Researcher: The starting design is a nanobody against malonic semialdehyde reductase from Eubacteriales.

The target sequence is: MDVLECIRRRRSIRRFKPEKVGRSEIEQLIDCARWAPSWNNCKAVRYTAVENEAELKRIAETLVAPENVRIVGNAPLLLVLSIVKKRSGYERNGTTSTAKGSSWEMFDTGVACQNICLAAHAMGLGTCILASFDEDGVSRQVELPEDEEIIALVACGYPDGSPVPPRRKEVCEILRYRM

The starting nanobody is: EVQLVESGGGLVQPGGSLRLSCAASGFTFDDGISYWVRQAPGKGLEWVATIDDKSGTIYYVDSVKGRFTISRDNAKKSLYLQMNSLRAEDTAVYYCARVVFNDDSDSEDSGAKKYRGQGTLVTVSS

Predicted complex (target, then binder):
Amino acid sequence: MDVLECIRRRRSIRRFKPEKVGRSEIEQLIDCARWAPSWNNCKAVRYTAVENEAELKRIAETLVAPENVRIVGNAPLLLVLSIVKKRSGYERNGTTSTAKGSSWEMFDTGVACQNICLAAHAMGLGTCILASFDEDGVSRQVELPEDEEIIALVACGYPDGSPVPPRRKEVCEILRYRM
Amino acid sequence: EVQLVESGGGLVQPGGSLRLSCAASGFTFDDGISYWVRQAPGKGLEWVATIDDKSGTIYYVDSVKGRFTISRDNAKKSLYLQMNSLRAEDTAVYYCARVVFNDDSDSEDSGAKKYRGQGTLVTVSS
Repeated sequence: MDVLECIRRRRSIRRFKPEKVGRSEIEQLIDCARWAPSWNNCKAVRYTAVENEAELKRIAETLVAPENVRIVGNAPLLLVLSIVKKRSGYERNGTTSTAKGSSWEMFDTGVACQNICLAAHAMGLGTCILASFDEDGVSRQVELPEDEEIIALVACGYPDGSPVPPRRKEVCEILRYRM
Repeated sequence: EVQLVESGGGLVQPGGSLRLSCAASGFTFDDGISYWVRQAPGKGLEWVATIDDKSGTIYYVDSVKGRFTISRDNAKKSLYLQMNSLRAEDTAVYYCARVVFNDDSDSEDSGAKKYRGQGTLVTVSS
């Protein structure tokens, strides 16, 4: 698939078929994620795959915002994206390297996350990024190491439907030149 | 304009039953997620139950499983909550709510639009 076509056609998929995502597909997604650039190539983003139906239902019913209950409950796969704390945007002595402070953790995870979403689309999968959930609850549920901070969830599966394309601002509305 | 109007609340004894209704207008029940939340006196909002408008798949908070039943009637544009075996801790204002993720008219791809009614009071007391 052409990369520009993939970028333009990827959608947030909120309904999935019941088919499981295979382990080779999951590994391919993470292989694409690890090729994302990061601050000083710090290699801090981590991925936990939740595949178990009972665990997914428990997360859906107890740990996500009401609007996300169906999405997580329907998904055959939930990726938990976390990051090792105090690497991205930090010096070796633990001080922050830039005025953005720890915000590079969010940026690095976002770049890796979008690689997952584009790769999934190219493979015939769909994804939905979720931000409204119980961070401490999900961290305990999936047993994240203490040195990691949860950033986002990504629901993933084979799409059950085609969302209407969204409106976007025109390029001239969001691009400025310095001439 | 999306409107949600709850009814059917009232005073009931422990062990009793009530049926809440939610009349909806300004959208279809064919796509989206409909749910009930409640707010007990002095507490925050608690999610109660969700029904998928398309598949009919249903989810409940643990504290109401086996006692409450969410349902809908797409033809009447109505959402229901049948509440049986009511307990004092079920005392709350109950709100029906809806989430729509795509708007086909003029919305940007922006995630959820959330709608909630004005609520109906349920009091469980002897």

How does it sit?

Modeller: Every structure and binding outcome here is computed, and none is measured. Numbering is sequential along each chain, not an antibody scheme.

The binder lies across the target's helical stretch from Glu61 to Gly73, touching it with Ile33, Tyr35, Trp47, Tyr59, Val99 and Phe101. Salt bridges join binder Asp31 to target Arg15, binder Asp52 to target Arg15 and Arg70, binder Lys65 to target Glu61, and binder Lys114 to target Glu67. Binder Lys54 rests against the like-charged target Arg15.

Researcher: Before I order D106Y with K114L, does the pair hurt binding?

Modeller: Yes, predicted binding suffers badly. Binder Asp106 only grazes target Arg167, whereas Lys114 pairs with target Glu67. The variant has no reliable placement. Losing that salt bridge is a plausible cause, though the two mutations are not separated.

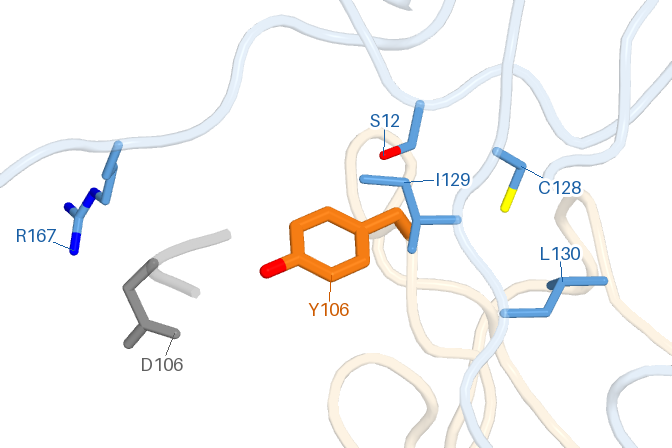
D106Y overlaid on the earlier pose near target Ile129 and Arg167, with the old side chain gray, the new one orange and target residues blue. Only one of the repeated predictions is pictured each time, with dashes for its possible hydrogen bonds; the text counts only contacts that most of the models share.

Researcher: Does D52W with S105E improve binding?

Modeller: No, predicted binding is far worse, with no convincing pose. Binder Ser105 merely brushes target Arg167, but Asp52 engages target Arg15 and Arg70. A bulky, neutral tryptophan cannot replace those salt bridges.

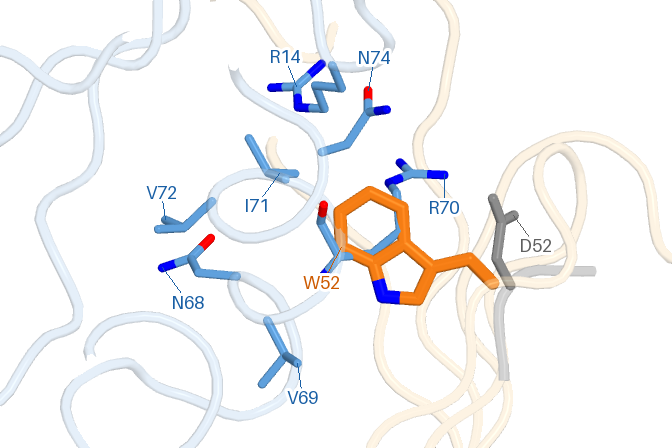
D52W overlaid on the earlier pose near target Arg70 and Ile71.

Researcher: Is I33P with S107D worth pursuing?

Modeller: No, it is predicted to bind far worse, and its placement is uncertain. Binder Ile33 leans on target Arg70, while Ser107 has no stable contact. Proline may remove that packing or distort CDR1.

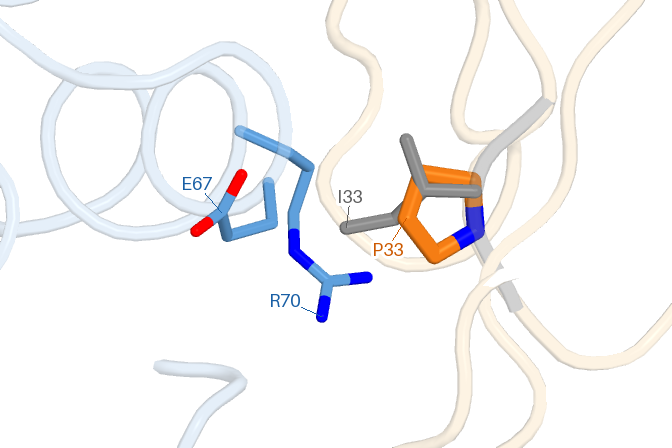
I33P overlaid on the earlier pose beside target Glu67 and Arg70.

Researcher: Does I33Y with S105D make a weaker binder?

Modeller: No, predicted binding is about unchanged. Binder Tyr33 spreads over target Pro66, Glu67 and Val69 and hydrogen-bonds to the Arg70 backbone, while binder Asp105 gains a backbone hydrogen bond to target Arg14. But the pose shifts, and binder Asp52 loses its bridge to target Arg15, so gains and losses may cancel. The starting design remains the reference, our best so far.

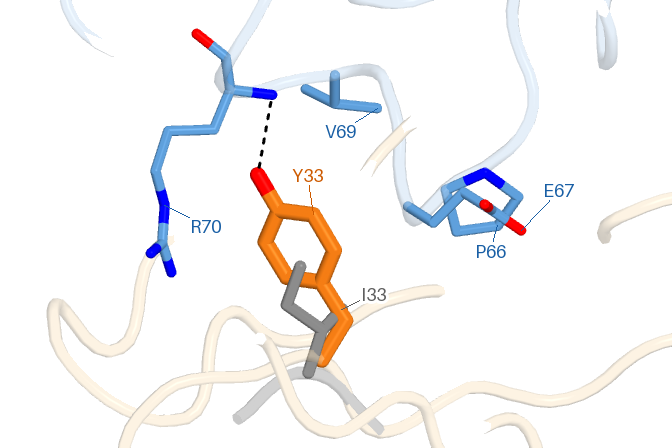
I33Y near target Pro66, Glu67, Val69 and Arg70, with the old binder overlaid on the new pose.

Researcher: Could I33L with Y59T cost some grip?

Modeller: Yes, the predicted grip loosens, and no dependable pose emerges. Leucine resembles the isoleucine it replaces against target Arg70. Threonine, however, is probably too small to cover target Glu61, Val69, Arg70 and Gly73 as binder Tyr59 does.

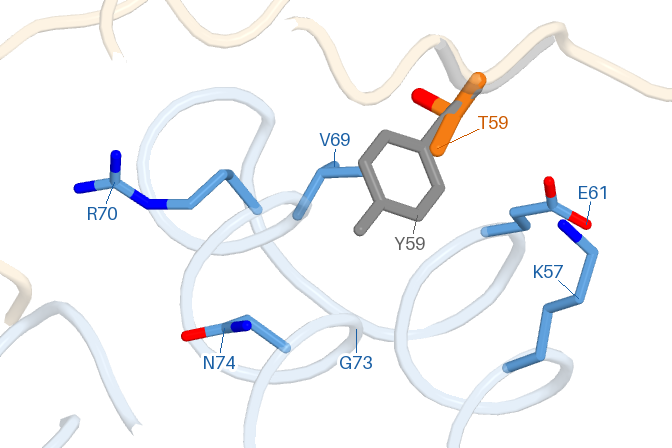
Y59T overlaid on the earlier pose near target Glu61, Val69, Arg70 and Gly73.

Researcher: Is binding worse or better with D52Q and D106A?

Modeller: Far worse in the prediction, with no settled pose. Binder Asp106 has little contact to lose, while glutamine at 52 removes the charge facing target Arg15 and Arg70. Alongside D52W, this suggests the acid matters.

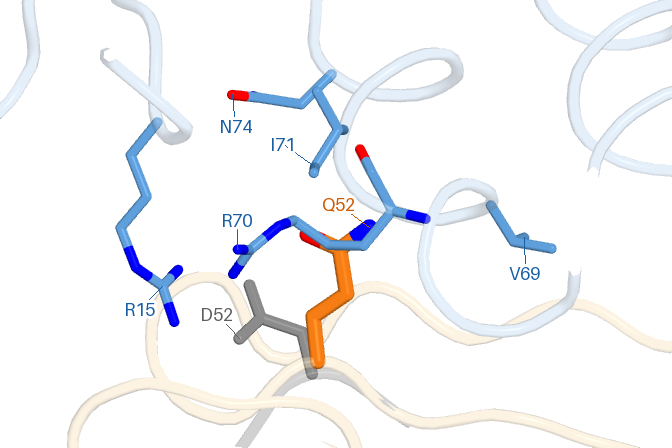
D52Q overlaid on the earlier pose near target Arg15 and Arg70.

Researcher: Before T57K with I58P goes on the order sheet, does it hurt binding?

Modeller: No, it is predicted to help greatly, and this becomes the reference. Neither original residue has a steady contact. Now binder Lys57 grazes target Glu53 and Gly73, and binder Pro58 grazes target Lys57 and Glu61. The pose shifts, and binder Asp52 loses its bridge to target Arg70. Such light contacts do not explain the gain; proline's restricted backbone may reshape CDR2.

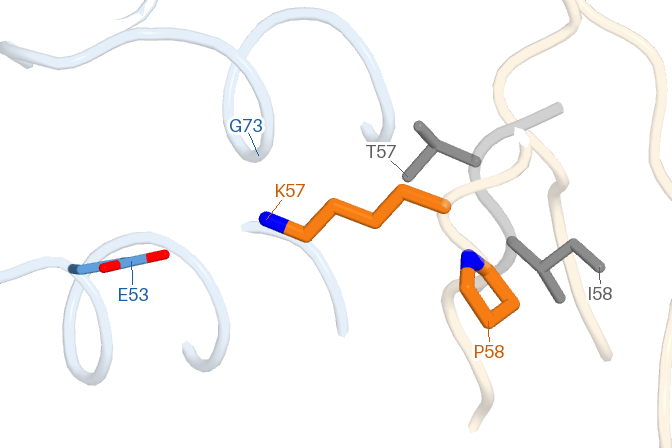
I58P and T57K with target Glu53 and Gly73.

Researcher: Does adding D106Y and S110K improve binding?

Modeller: Yes, predicted binding improves, and both mutations join the reference. In the shifted pose, binder Asp106 has a salt bridge to target Arg10 and a hydrogen bond to Ser12. Tyrosine trades these for hydrophobic packing against target Ile129. Binder position 110 has no steady contact before or after.

Elsewhere, binder Ile33 reaches target Ile71, and binder Lys57 bonds with target Glu53 and the Gly73 backbone. D106Y also appears in the first trial, so its companion mutation or the pose seems to matter.

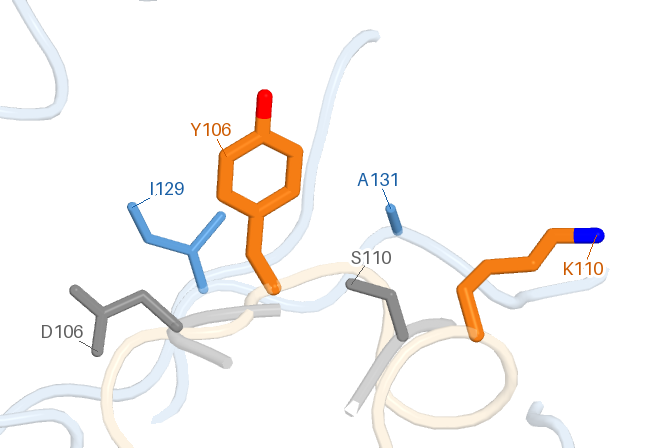
D106Y and S110K with target Ile129 and Ala131, the old binder overlaid on the new pose.

Researcher: Is the K54E and S105E variant worth pursuing?

Modeller: No, it is expected to bind far worse. Binder Glu54 turns a like-charge contact with target Arg15 into a salt bridge, and position 105 keeps its backbone bond to target Arg14. However, binder Asp53 loses its own bridge to Arg15, and binder Lys57 loses its bridge to target Glu53. Another acid may crowd the three binder aspartates already around that arginine.

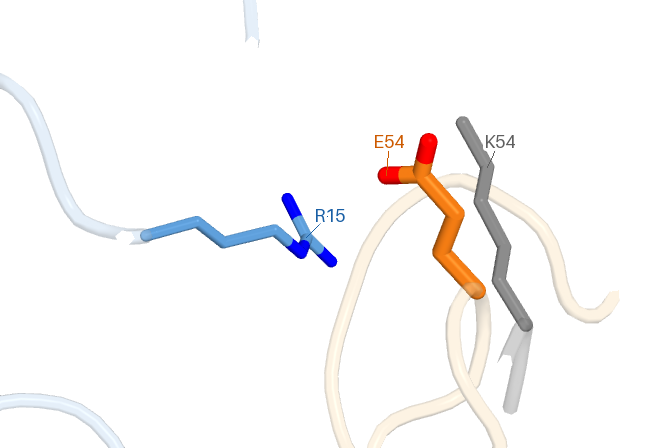
K54E beside target Arg15, with the old binder overlaid on the new pose.

Researcher: Do I33K and P58Y weaken the binder?

Modeller: Yes, it is predicted to be much weaker, with no trustworthy placement. In the reference, binder Ile33 touches target Arg70 and Ile71, and Pro58 makes a backbone hydrogen bond to target Lys57. Lysine may be repelled by that arginine, and replacing proline may unsettle CDR2.

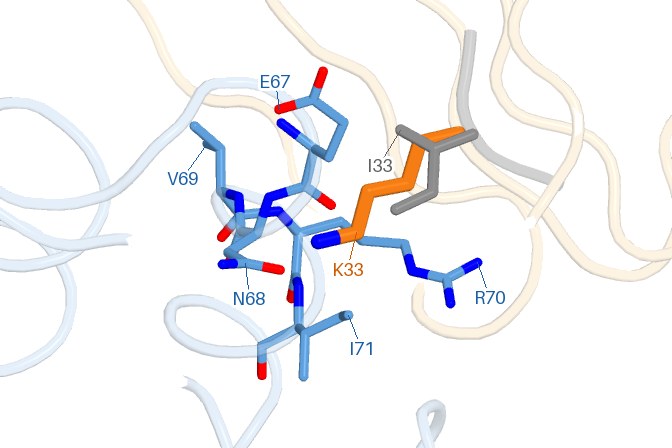
I33K overlaid on the earlier pose near target Glu67, Arg70 and Ile71.

Researcher: Could S105A with Y106I loosen the grip?

Modeller: No, the modelled grip stays about as before, and the reference stands. Binder Ala105 keeps the backbone bond to target Arg14, which needs no particular side chain. Binder Ile106 still meets target Ile129, suggesting that a hydrophobic group suffices without a ring.

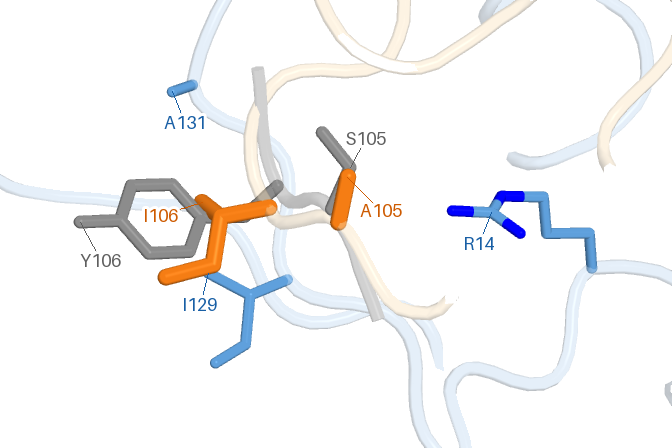
Y106I and S105A with target Arg14, Ile129 and Ala131.

Researcher: Is binding worse or better with D30V and K54N?

Modeller: Much worse, as computed. Binder position 30 has no stable contact either way, and Asn54 still lies against target Arg15. Binder Lys57 and Tyr59 lose hydrogen bonds to the target backbone at Gly73 and Asn74, respectively. Asparagine is neutral, so acid crowding cannot be a general explanation for position 54.

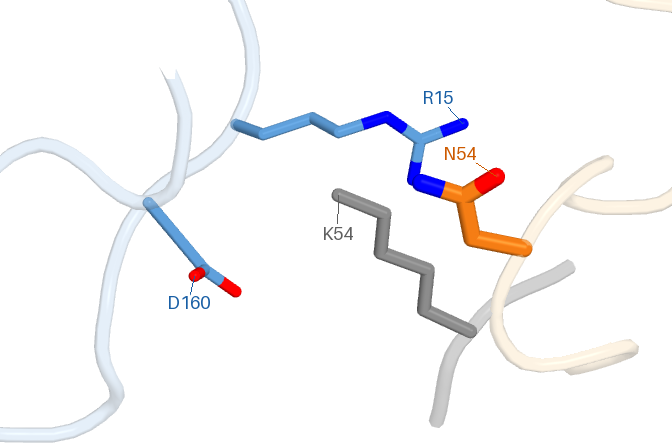
K54N with target Arg15 and Asp160.

Researcher: Before ordering I33Y with S105G, should I expect binding to suffer?

Modeller: No, the prediction is essentially neutral, so the reference stays. Binder Tyr33 keeps contact with target Arg70 and swaps Ile71 packing for hydrogen bonds to the Pro66 and Glu67 backbones. Binder Gly105 retains its backbone bond to target Arg14. The new bonds may offset salt bridges lost by binder Asp52 and Asp103.

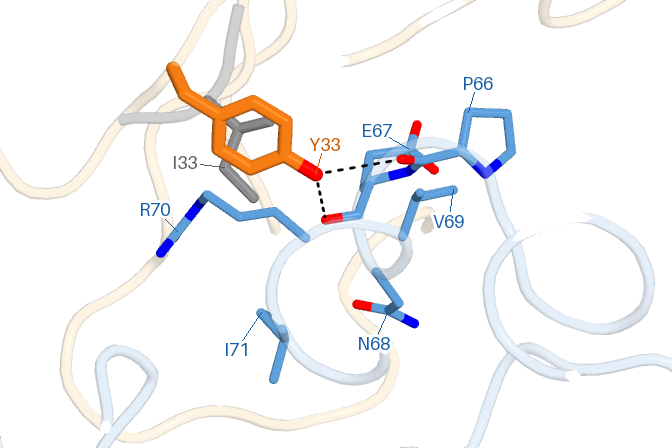
I33Y beside the target stretch from Pro66 to Ile71.

Researcher: Does K54D with S105Y improve binding?

Modeller: No, predicted binding falls sharply. Binder Asp54 gains a bridge to target Arg15 but sits near the like-charged target Asp160. Binder Tyr105 keeps its backbone bond, yet Asn102 and Asp103 in the same loop lose bonds to target Arg14 and Arg11. Either mutation could contribute.

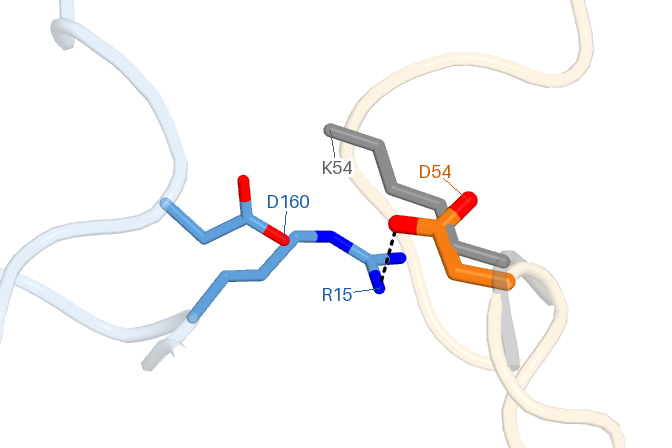
K54D with target Arg15 and Asp160.

Researcher: Is K54A with D104S worth taking further?

Modeller: No, its computed binding is far worse. Binder Ala54 hardly reaches target Arg15. Binder Ser104 touches target Pro166 but gives up the aspartate's salt bridges to target Arg10 and Arg168. Lost packing and lost charge pairing may both count.

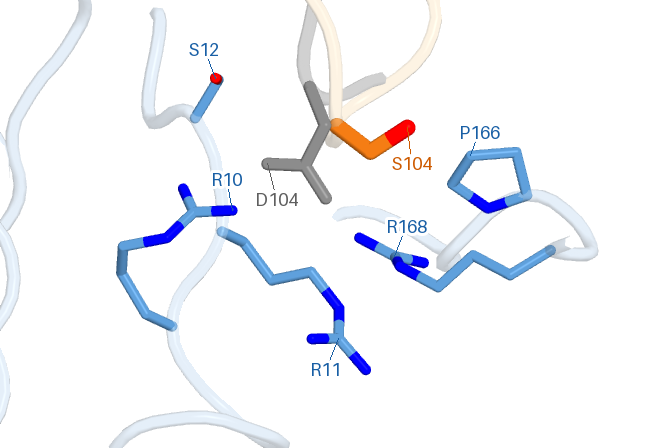
D104S with target Arg10, Pro166 and Arg168.

Researcher: Does F101H with D104S make a weaker binder?

Modeller: Yes, far weaker in the prediction. Binder Phe101 contacts target Arg14, Glu67 and Ile71, whereas the smaller, more polar histidine keeps only Arg14. Binder Ser104 touches target Pro166 and hydrogen-bonds to Arg168, but again lacks the salt bridges. The two effects cannot be separated.

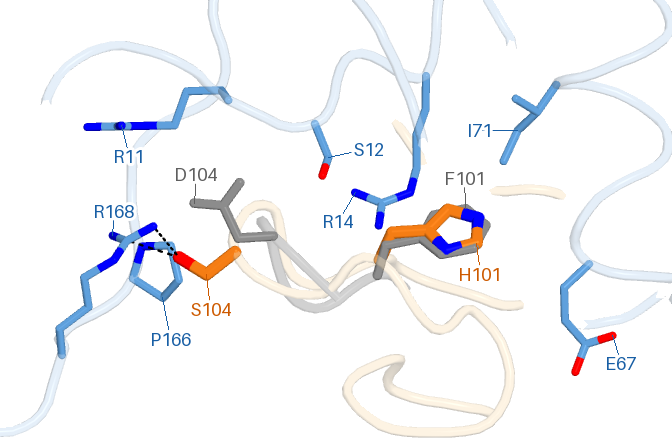
D104S and F101H with target Arg14, Glu67, Ile71, Pro166 and Arg168.

Researcher: Could D30A with I33L cost the binder some grip?

Modeller: No, the predicted grip is about the same, and the reference is kept. Binder position 30 still has no steady partner, and Leu33 holds target Arg70 while releasing Ile71. That points toward Y59T and K54N in the earlier losses involving these positions, without proving either responsible.

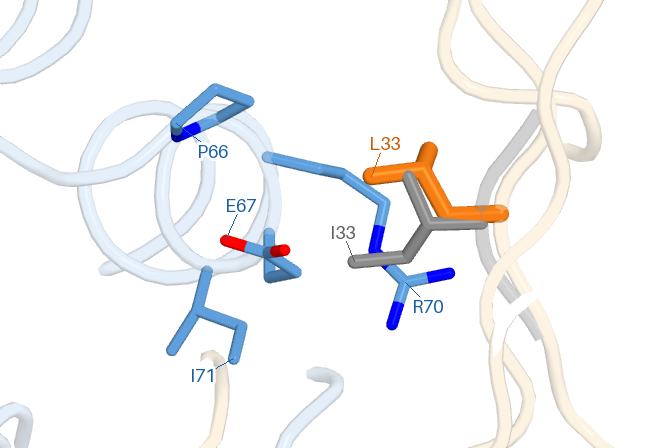
I33L with target Pro66, Glu67, Arg70 and Ile71.

Researcher: Which design is best overall?

Modeller: The one carrying T57K, I58P, D106Y and S110K. It is predicted to bind far better than the start, with moderate confidence in its interface.

Its sequence is: EVQLVESGGGLVQPGGSLRLSCAASGFTFDDGISYWVRQAPGKGLEWVATIDDKSGKPYYVDSVKGRFTISRDNAKKSLYLQMNSLRAEDTAVYYCARVVFNDDSYSEDKGAKKYRGQGTLVTVSS

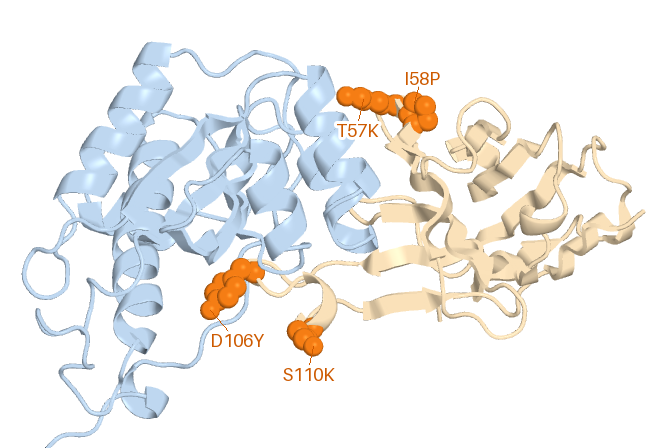
The final complex, with the target pale blue, the binder pale orange and side chains that differ from the start as orange spheres.

Researcher: What does this target want from a binder?

Modeller: The predictions favor hydrophobic and aromatic cover for its helical stretch, from binder Tyr35, Trp47, Tyr59, Val99 and Phe101. Around that, they favor matched charges: binder Asp31, Asp52 and Asp53 at target Arg15, binder Asp103 and Asp104 among target Arg10, Arg11 and Arg168, and binder Lys57, Lys65 and Lys114 at target Glu53, Glu61 and Glu67, respectively.

On the binder, they favor Lys57 with Pro58, and Lys110 with tyrosine or isoleucine at 106, though only as combinations. Position 33 accepts isoleucine, leucine or tyrosine, and 105 tolerates small residues because it bonds through its backbone.

They argue against proline or lysine at binder position 33, shrinking Tyr59 or Phe101, and removing the charge of Asp52, Asp104 or Lys114, although all of this evidence comes from paired mutations. They also favor keeping binder Lys54. It looks mismatched beside target Arg15, yet every variant replacing it is predicted to bind far worse, for reasons the contacts do not settle.